Designing a minibinder against the bacterial nucleoid-associated protein IPK74_07910

Target sequence: MPDIDLAELMRQAQQMQETMTMLQRALEQVTVEGSSGAGMVKVKATGGQRIVGIEIDPAALQEDRDMVQDLIVAAVNNALDRAREVAQERMSSMMPPGMLPPGMIPGL

Starting binder, 93 residues: PITERDKERLREIVEEWLRELGLDRRFEVLVNAYRASSGEVVALIIIVDVEGKKPDDAGIIEIRVEGDSLEEVARKLRRQKRRLLREIRRAAA

Predicted complex (target, then binder):
């Protein structure tokens, strides 16, 4: 029965949308770091899962091409995993109990 | 209903504390507030380190405050000042 309190349902949806927008904005301003090869490759990402920088130790560039590529992929995935973990933790802590499905990632 | 002016009033409380610490340019304050179906006012406040100096999620401080009115929420927020200043200083260190 969708007609019992449509105005209240719409207000709750708006409140949730505003909260998600606020959290998304906060996450975009936070950076996380992933790494591989004992720190030979370091990758920075935002909490919104955007890569913003890669640093490669010159020692890593002395490895063959395939090794360097593998290190970069590993560091990127590590950084993106870190970003997802931050986003999930913050979303869980900001939402009222039961309001947010488990595992949801803001914006993406 | 909770207005944009109400949210600004809550934001100003925290921004004043950041100014007292000289950290108002380093941290941004984001506020949402609404009246829940229970009838309580809920305020969600995020303090974000916009300089990004720490490598993990240490740049976000989250505050949730609930009360019967905006005035009660503001009062409860002010009672947390000492704890929040400690968290802000730790995040800035």
């Amino acid at each position: 029965m969708p007609d019992i309190d449509l105005a209240e349902l719409m207000r709750q949806a708006q409140q949730m949308q505003e909260t998600m927008t606020m959290l998304q904005r906060a996450l975009e301003q936070v950076t996380v770091e992933g790494s591989s090869g004992a720190g030979m490759v370091k990758v920075k990402a935002t909490g919104g899962q955007r890569i913003v920088g890669i640093e490669i130790d010159p020692a890593a560039l002395q490895e063959d091409r395939d090794m360097v590529q593998d290190l970069i992929v590993a560091a990127v995935n590590n950084a993106l995993d870190r970003a997802r973990e931050v986003a999930q933790e913050r979303m869980s802590s900001m939402m009222p109990p039961g309001m947010l499905p488990p595992g949801m990632i803001p914006g993406l | 209903p909770i207005t944009e002016r109400d949210k600004e009033r809550l934001r100003e409380i925290v921004e004043e504390w950041l100014r007292e610490l000289g950290l108002d340019r380093r941290f941004e304050v984001l506020v949402n507030a609404y009246r829940a179906s229970s009838g309580e006012v809920v305020a969600l406040i995020i303090i974000v380190d916009v300089e990004g100096k720490k490598p993990d999620d240490a740049g976000i401080i989250e505050i949730r405050v609930e009360g019967d009115s905006l005035e009660e929420v503001a009062r409860k927020l002010r009672r947390q000042k000492r704890r929040l200043l400690r968290e802000i200083r730790r995040a800035a260190a």

All structures and binding changes here are computed predictions, not experimental observations.

Q: Good or bad for predicted binding: N32D/D56G/I60K?

A: Very bad against the starting binder, which remains the reference, meaning the best design so far. No reliable complex emerges. Binder Asn32 originally hydrogen-bonds to target Thr19 beside Glu18, which could repel an aspartate. Gly56 cannot make the old salt bridge to target Arg82, and Lys60 brings positive charge where isoleucine rested on target Val30 and Arg90. Any of these could contribute.

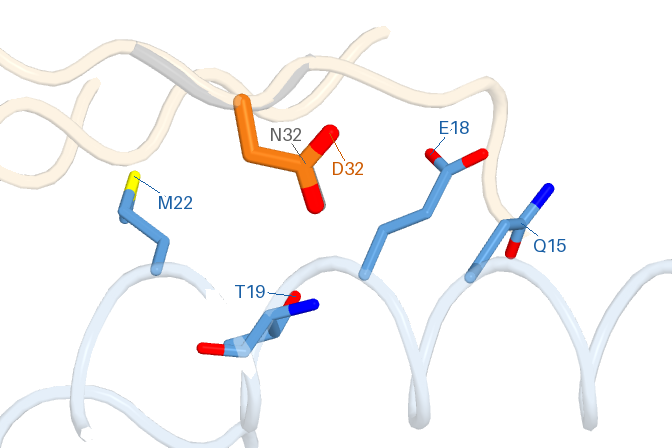
N32D overlaid on the reference pose near target Gln15, Glu18, Thr19 and Met22, with old side chains gray, new ones orange and target residues blue. The close-ups each come from a single predicted structure, whose polar contacts are dashed; the text goes by what most predictions agree on, which may be fewer bonds.

Q: Briefly, what is the expected effect of L30M/G52D on binding?

A: Essentially none, so the reference stays. On the binder's first strand, Met30 covers target Met22, Arg25 and Ala26 just as leucine does, a plausible exchange between similar hydrophobic side chains. Loop residue Asp52 finds no lasting partner.

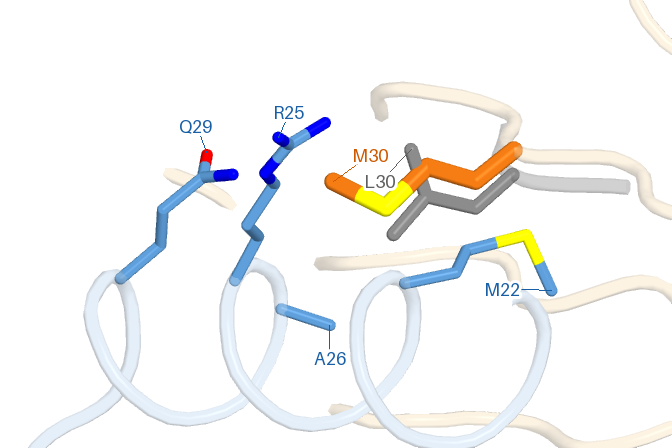
L30M beside target Met22, Arg25, Ala26 and Gln29.

Q: If E28Q/P55V/E62N were made, would predicted binding suffer?

A: No, it would hold about steady, and the reference is unchanged. The binder loses salt bridges from Glu28 to target Arg25 and from Glu62 to target Arg90. However, Asn62 hydrogen-bonds to target Arg90 and Ser93, and Val55 settles against target Val32 and Glu33. Either the gains offset the losses or those bridges matter little.

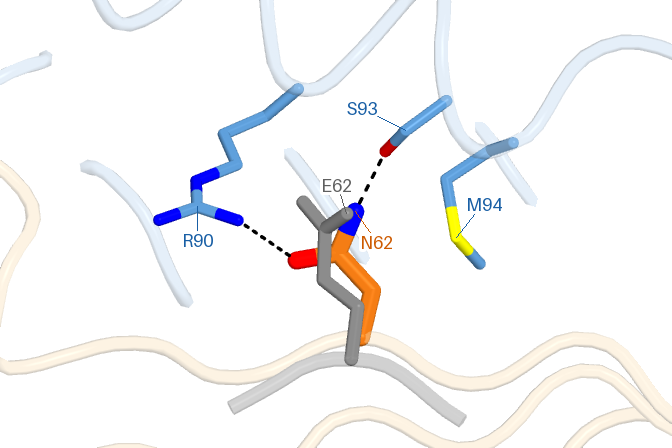
E62N beside target Arg90, Ser93 and Met94.

Q: Does S37L/G52D/I60L do anything to predicted binding?

A: Yes, it strengthens it, and this step supplies the new reference. Binder loop residue Ser37 only grazes target Glu8 and Gln12, whereas the larger leucine lies against both, a plausible source of the gain. Leu60 keeps contact with target Val30 but not Arg90, and Asp52 still has no steady partner. No substitution is tested alone.

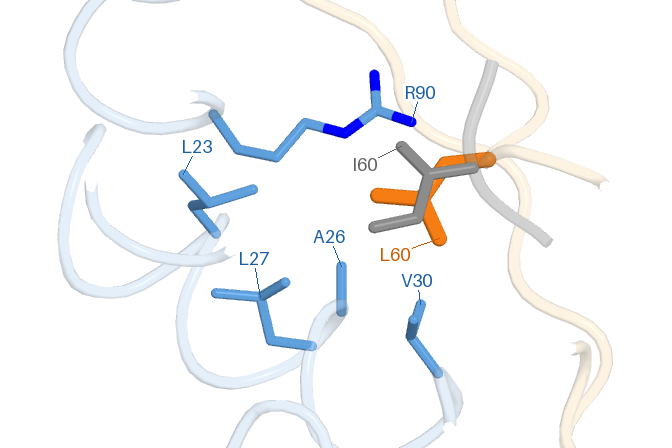
I60L beside target Leu23, Ala26, Leu27, Val30 and Arg90.

Q: Is the N32R/I46D/R64F variant expected to keep, gain or lose binding?

A: Likely to lose it heavily, with no dependable pose, so it is discarded. Ile46, on the binder's second strand, sits against target Met22, Ala26 and Met94, where burying a charge should be costly. The step also disturbs binder Asn32's hydrogen bonds to target Gln15 and Thr19 and Arg64's contact with target Pro96, so the cause remains uncertain.

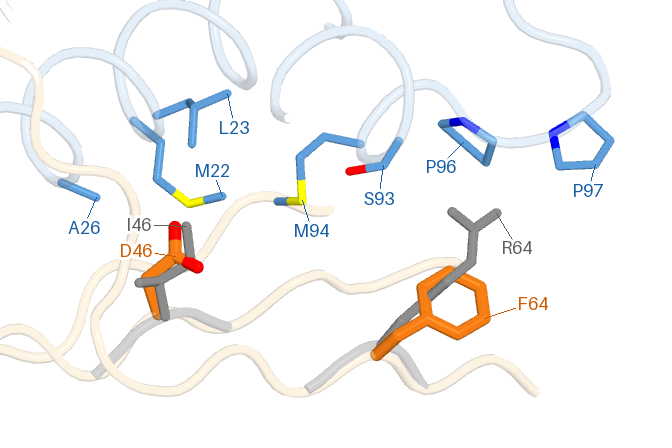
R64F/I46D overlaid on the reference pose near target Met22, Leu23, Ala26, Ser93, Met94, Pro96 and Pro97.

Q: Good or bad for predicted binding: P55Y/G59R?

A: Bad, and the reference stands. Binder loop positions 55 and 59 only brush target Thr31 and Arg90, respectively, before and after. The contacts do not explain the decline, though replacing proline and glycine could alter the loop's preferred shape.

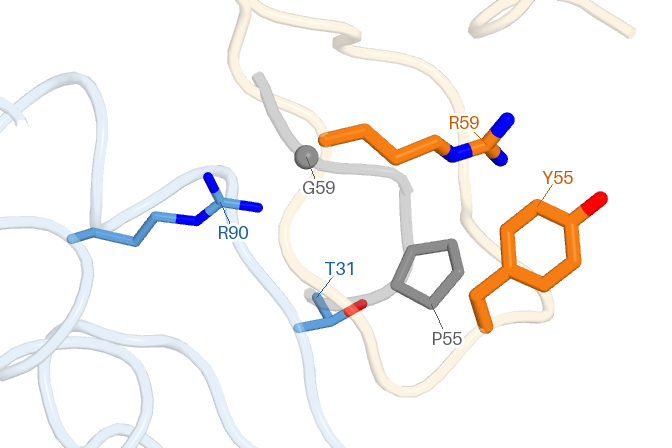
P55Y/G59R beside target Thr31 and Arg90.

Q: In short, how is L30M/L37I expected to affect binding?

A: It is expected to enhance binding, and becomes the reference. Binder Ile37 retains target Glu8 and Gln12, reaches the hydrophobic Leu9 and adds a backbone hydrogen bond to Gln12. Elsewhere, binder Asn32 gains a hydrogen bond to target Gln15. Met30 repeats leucine's contacts, so isoleucine's branched shape is the likelier contributor, though this is not isolated.

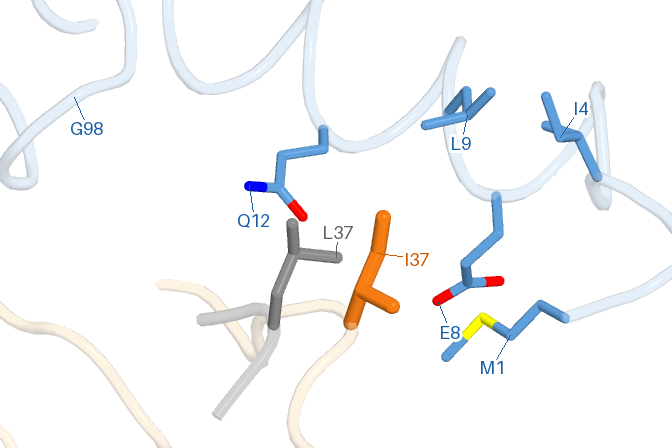
L37I beside target Met1, Ile4, Glu8, Leu9, Gln12 and Gly98.

Q: Would predicted binding suffer under V31M/I37L?

A: Yes, it would, so the binder keeps Ile37. Restoring leucine gives up the contact with target Leu9 and the backbone hydrogen bond to Gln12, while binder position 31 hardly meets target Met22 either way. This supports a preference for isoleucine, although Met31 could have effects of its own.

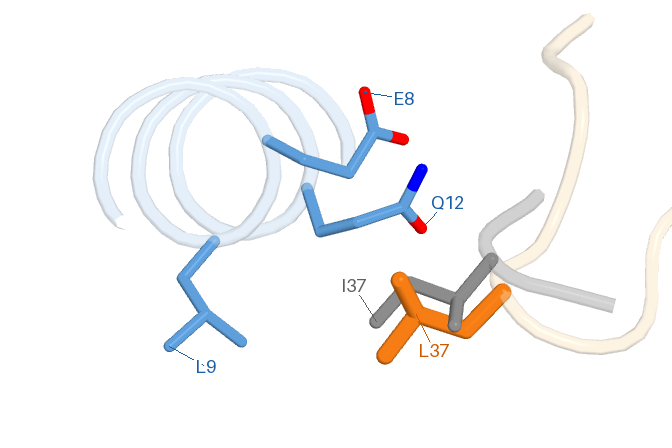
I37L beside target Glu8, Leu9 and Gln12.

Q: Does N32D/K53R/P55R change predicted binding at all?

A: Yes, it weakens it sharply and is not kept. Binder Asp32 still hydrogen-bonds to target Gln15 and Thr19, but loses the bond to Gln15's backbone and puts negative charge near Glu18. Unlike asparagine, its side chain cannot donate a hydrogen bond. Both new loop arginines make backbone hydrogen bonds with target Thr31, but Arg55 abandons proline's packing on target Val32 and Glu33.

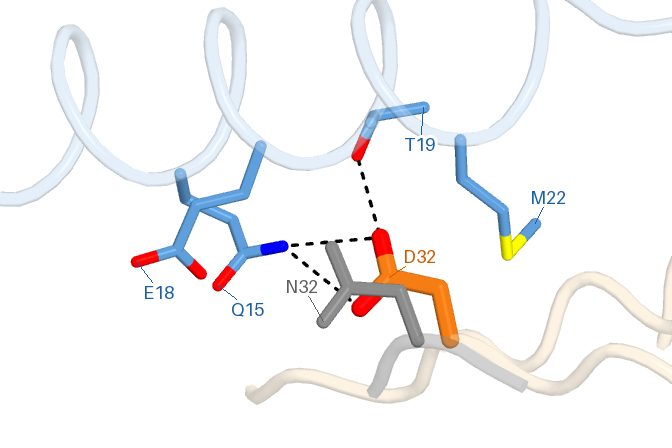
N32D beside target Gln15, Glu18, Thr19 and Met22.

Q: Should we expect Y34D/A36P/I37E to keep, gain or lose binding?

A: It is likely to lose binding, leaving the reference in place. Binder Asp34 gains a salt bridge to target Arg11, and Pro36 makes only glancing contact. Glu37, however, loses target Leu9 and sits near the acidic Asp5 and Glu8. Repulsion and lost packing may outweigh the new bridge.

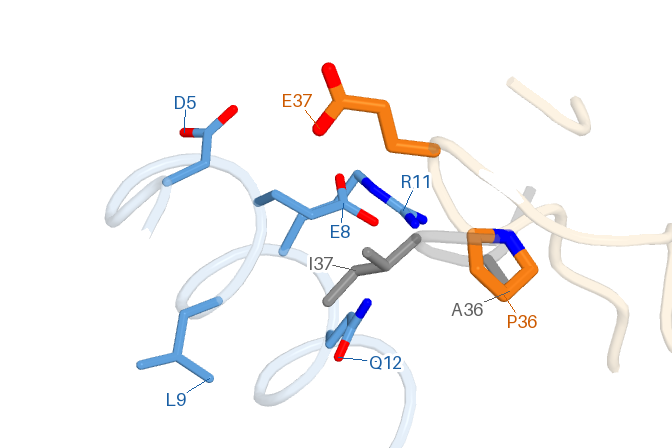
I37E/A36P beside target Asp5, Glu8, Leu9, Arg11 and Gln12.

Q: Good or bad for predicted binding: I46W/V48W/K53S?

A: Very bad, and it is set aside. Binder Trp46 keeps isoleucine's partners and adds target Thr19, Trp48 loses target Ala26, and position 53 shifts its hydrogen bond from target Gln29 to Thr31. Binder Asn32 also loses its bonds to target Gln15. Two bulky rings on one strand may push the neighboring strand out of place.

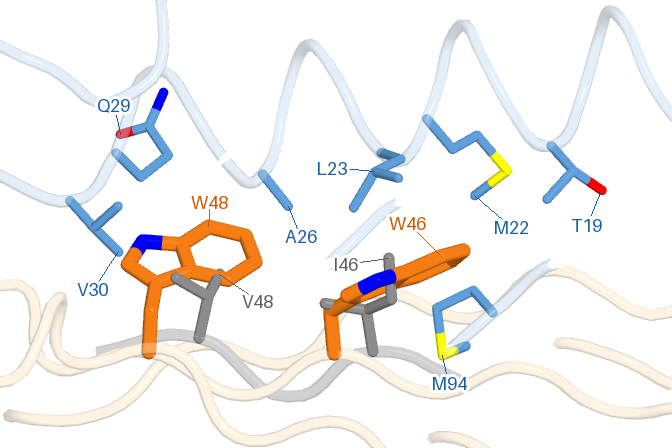
I46W/V48W beside target Thr19, Met22, Leu23, Ala26, Gln29, Val30 and Met94.

Q: What effect on binding is expected from M30W/I46S?

A: A large loss, with no credible complex, so the reference holds. Binder Met30 and Ile46 both rest on target Met22 and Ala26. Tryptophan may crowd that surface, while small, polar serine would leave the hydrophobic patch poorly covered.

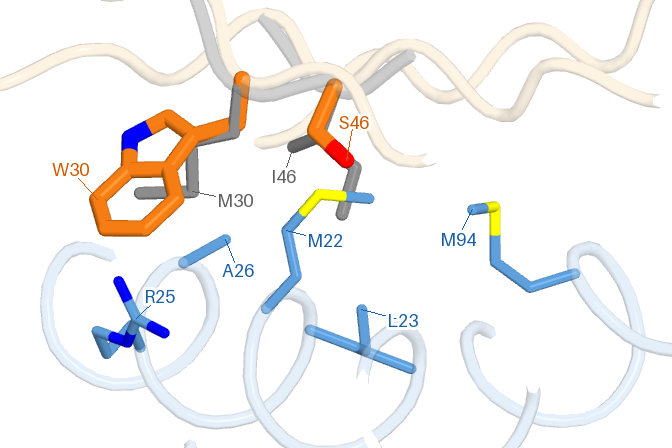
I46S/M30W overlaid on the reference pose near target Met22, Leu23, Arg25, Ala26 and Met94.

Q: If M30I/I46E were made, would predicted binding suffer?

A: Yes, severely, and the variant is dropped. The model cannot place it with confidence. Binder position 30 stays hydrophobic, making glutamate the stronger suspect: it would carry a charge among target Met22, Leu23, Ala26 and Met94.

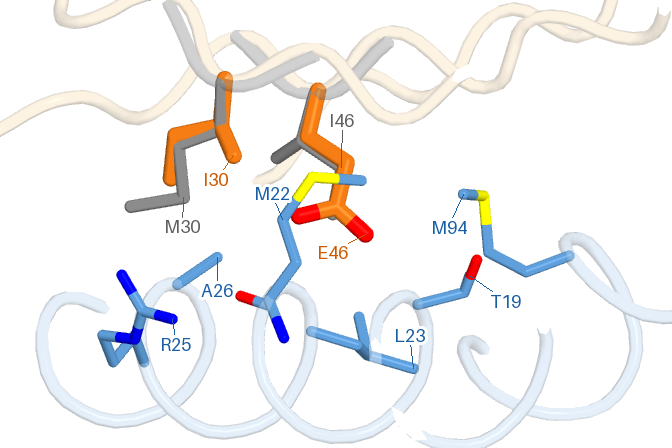
I46E/M30I overlaid on the reference pose near target Thr19, Met22, Leu23, Arg25, Ala26 and Met94.

Q: Does K7N/V48A/D49K do anything to predicted binding?

A: Yes, it weakens it greatly, and the reference stays. Binder Ala48 still meets target Gln29 but no longer reaches Ala26, and binder Ile37 slips off target Leu9. Positions 7 and 49 have little target contact to lose. Reduced packing may contribute, but these contacts hardly explain so large a drop.

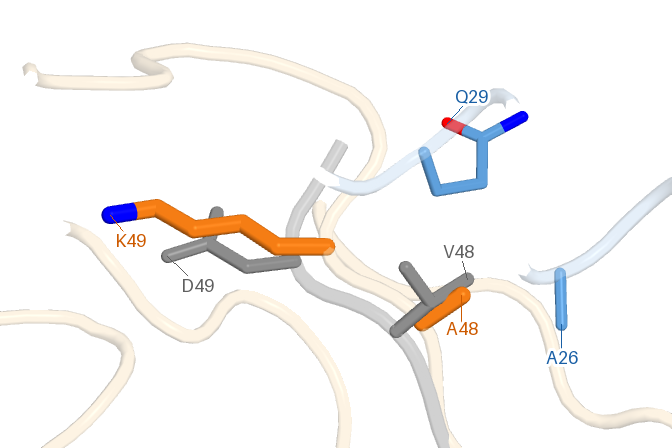
V48A/D49K beside target Ala26 and Gln29.

Q: Is P1D/E62T expected to keep, gain or lose binding?

A: Likely to gain, and it becomes the reference. On the binder's third strand, Thr62 preserves packing on target Arg90 and Met94 and the hydrogen bond to Ser93, while giving up the Arg90 salt bridge. Threonine's compact, branched side chain suits strands, which may help. Binder Lys54 gains a backbone hydrogen bond to target Thr31. Position 1 makes no steady contact, though an indirect effect is possible.

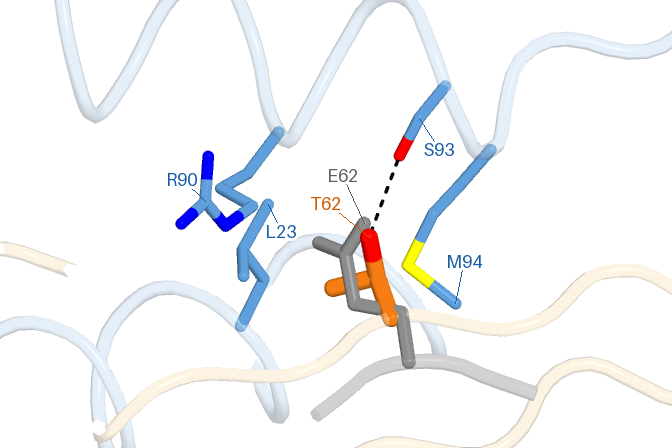
E62T beside target Leu23, Arg90, Ser93 and Met94.

Q: Good or bad for predicted binding: P55A/T62N?

A: Bad, so neither is carried forward. Binder Ala55 loses proline's packing on target Val32 and Glu33, and neighboring Asp56 loses its backbone pairing with target Thr31. Asn62 hydrogen-bonds to target Arg90 and Ser93 but no longer packs against Arg90. A looser loop and the loss of threonine are both plausible causes.

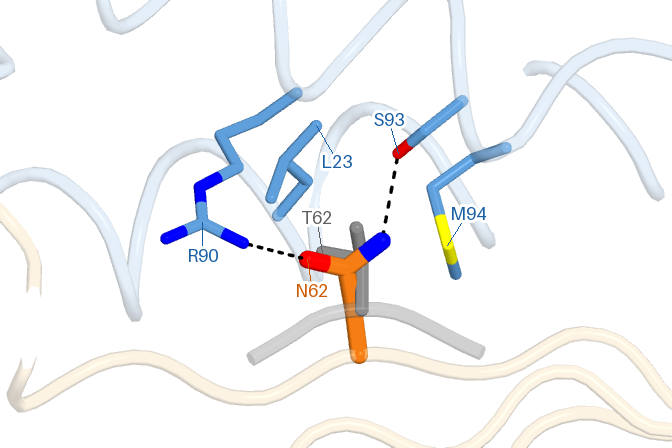
T62N beside target Leu23, Arg90, Ser93 and Met94.

Q: Briefly, what should A36N/I46A/D56Q do to binding?

A: It is expected to diminish binding, and the reference remains. Binder Ala46 only skims the patch where isoleucine presses on target Met22, Leu23 and Met94, probably leaving a gap. Gln56 loses the backbone pairing with target Thr31, while position 36 stays marginal beside target Gln12.

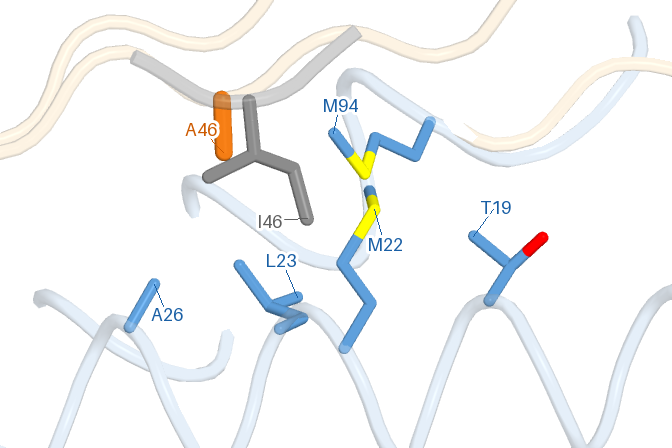
I46A beside target Thr19, Met22, Leu23, Ala26 and Met94.

Q: With A33V/R64I, would predicted binding suffer?

A: Yes, substantially, so it is not adopted. Binder Arg64 hydrogen-bonds to the backbone of target Met94 and lies along Met95 and Pro96. Isoleucine, shorter and nonpolar, scarcely reaches them. Binder Val33 has no steady target contact, but adjacent Asn32 loses its bonds to target Gln15, so either substitution may be responsible.

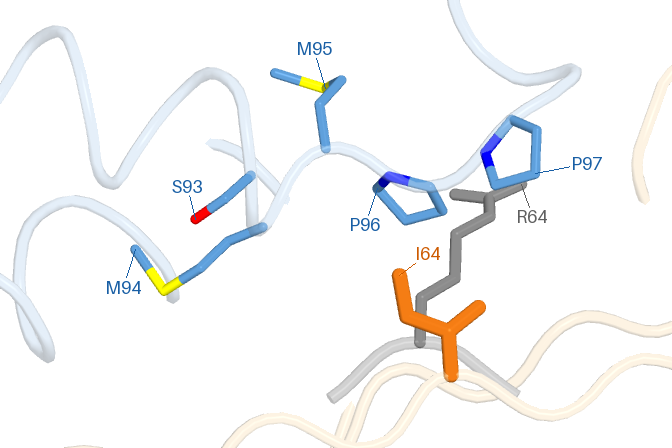
R64I beside target Ser93, Met94, Met95, Pro96 and Pro97.

Q: Does L60W/T62V affect predicted binding at all?

A: Yes, it weakens it greatly and is rejected. Binder Trp60 spreads onto target Leu23, Ala26 and Met94 but loses the backbone hydrogen bond to Arg90. Val62 resembles threonine without the hydroxyl, and loses both the bond to target Ser93 and packing on Arg90. The extra hydrophobic contact apparently fails to compensate.

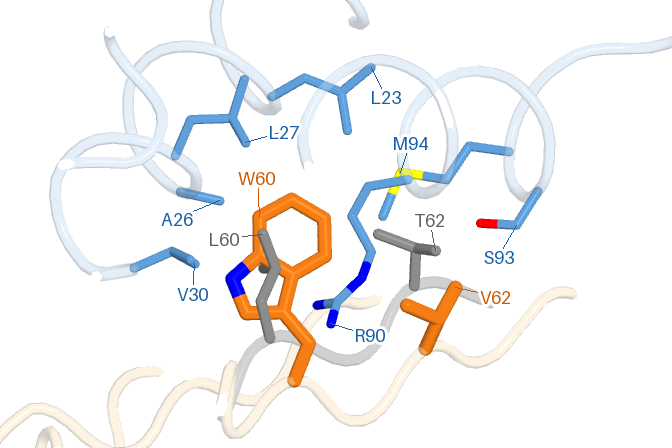
L60W/T62V beside target Leu23, Ala26, Leu27, Val30, Arg90, Ser93 and Met94.

The best design overall carries P1D/L30M/S37I/G52D/I60L/E62T. It is predicted to bind far better than the starting binder, with a confidently modelled interface.

Final sequence: DITERDKERLREIVEEWLRELGLDRRFEVMVNAYRAISGEVVALIIIVDVEDKKPDDAGLITIRVEGDSLEEVARKLRRQKRRLLREIRRAAA

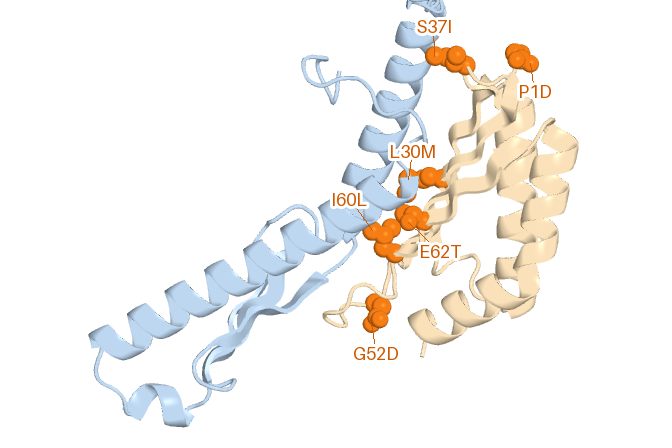
The final complex, with the target pale blue, the binder pale orange and side chains that differ from the start as orange spheres.

For this target, the predictions favor medium-sized hydrophobic side chains at the center of the binder's strands. Ile46 covers target Met22, Leu23 and Met94, flanked by binder Met30, Leu44, Val48 and Leu60. At one end, binder Ile37 reaches target Leu9 and makes a backbone hydrogen bond to Gln12.

Around that core, they favor well-placed polar groups: binder Asn32 for target Gln15 and Thr19, Thr62 for target Ser93, Asp57 for target Arg90, and Arg64 for the backbone of target Met94. They also favor keeping binder Pro55, in a loop whose backbone bonds to target Thr31.

The predictions disfavor charged or small residues at binder position 46, tryptophans in the central patch, and acidic residues at positions 32 and 37, which face acidic target residues. Because every step combines substitutions, these preferences are inferences from patterns across variants.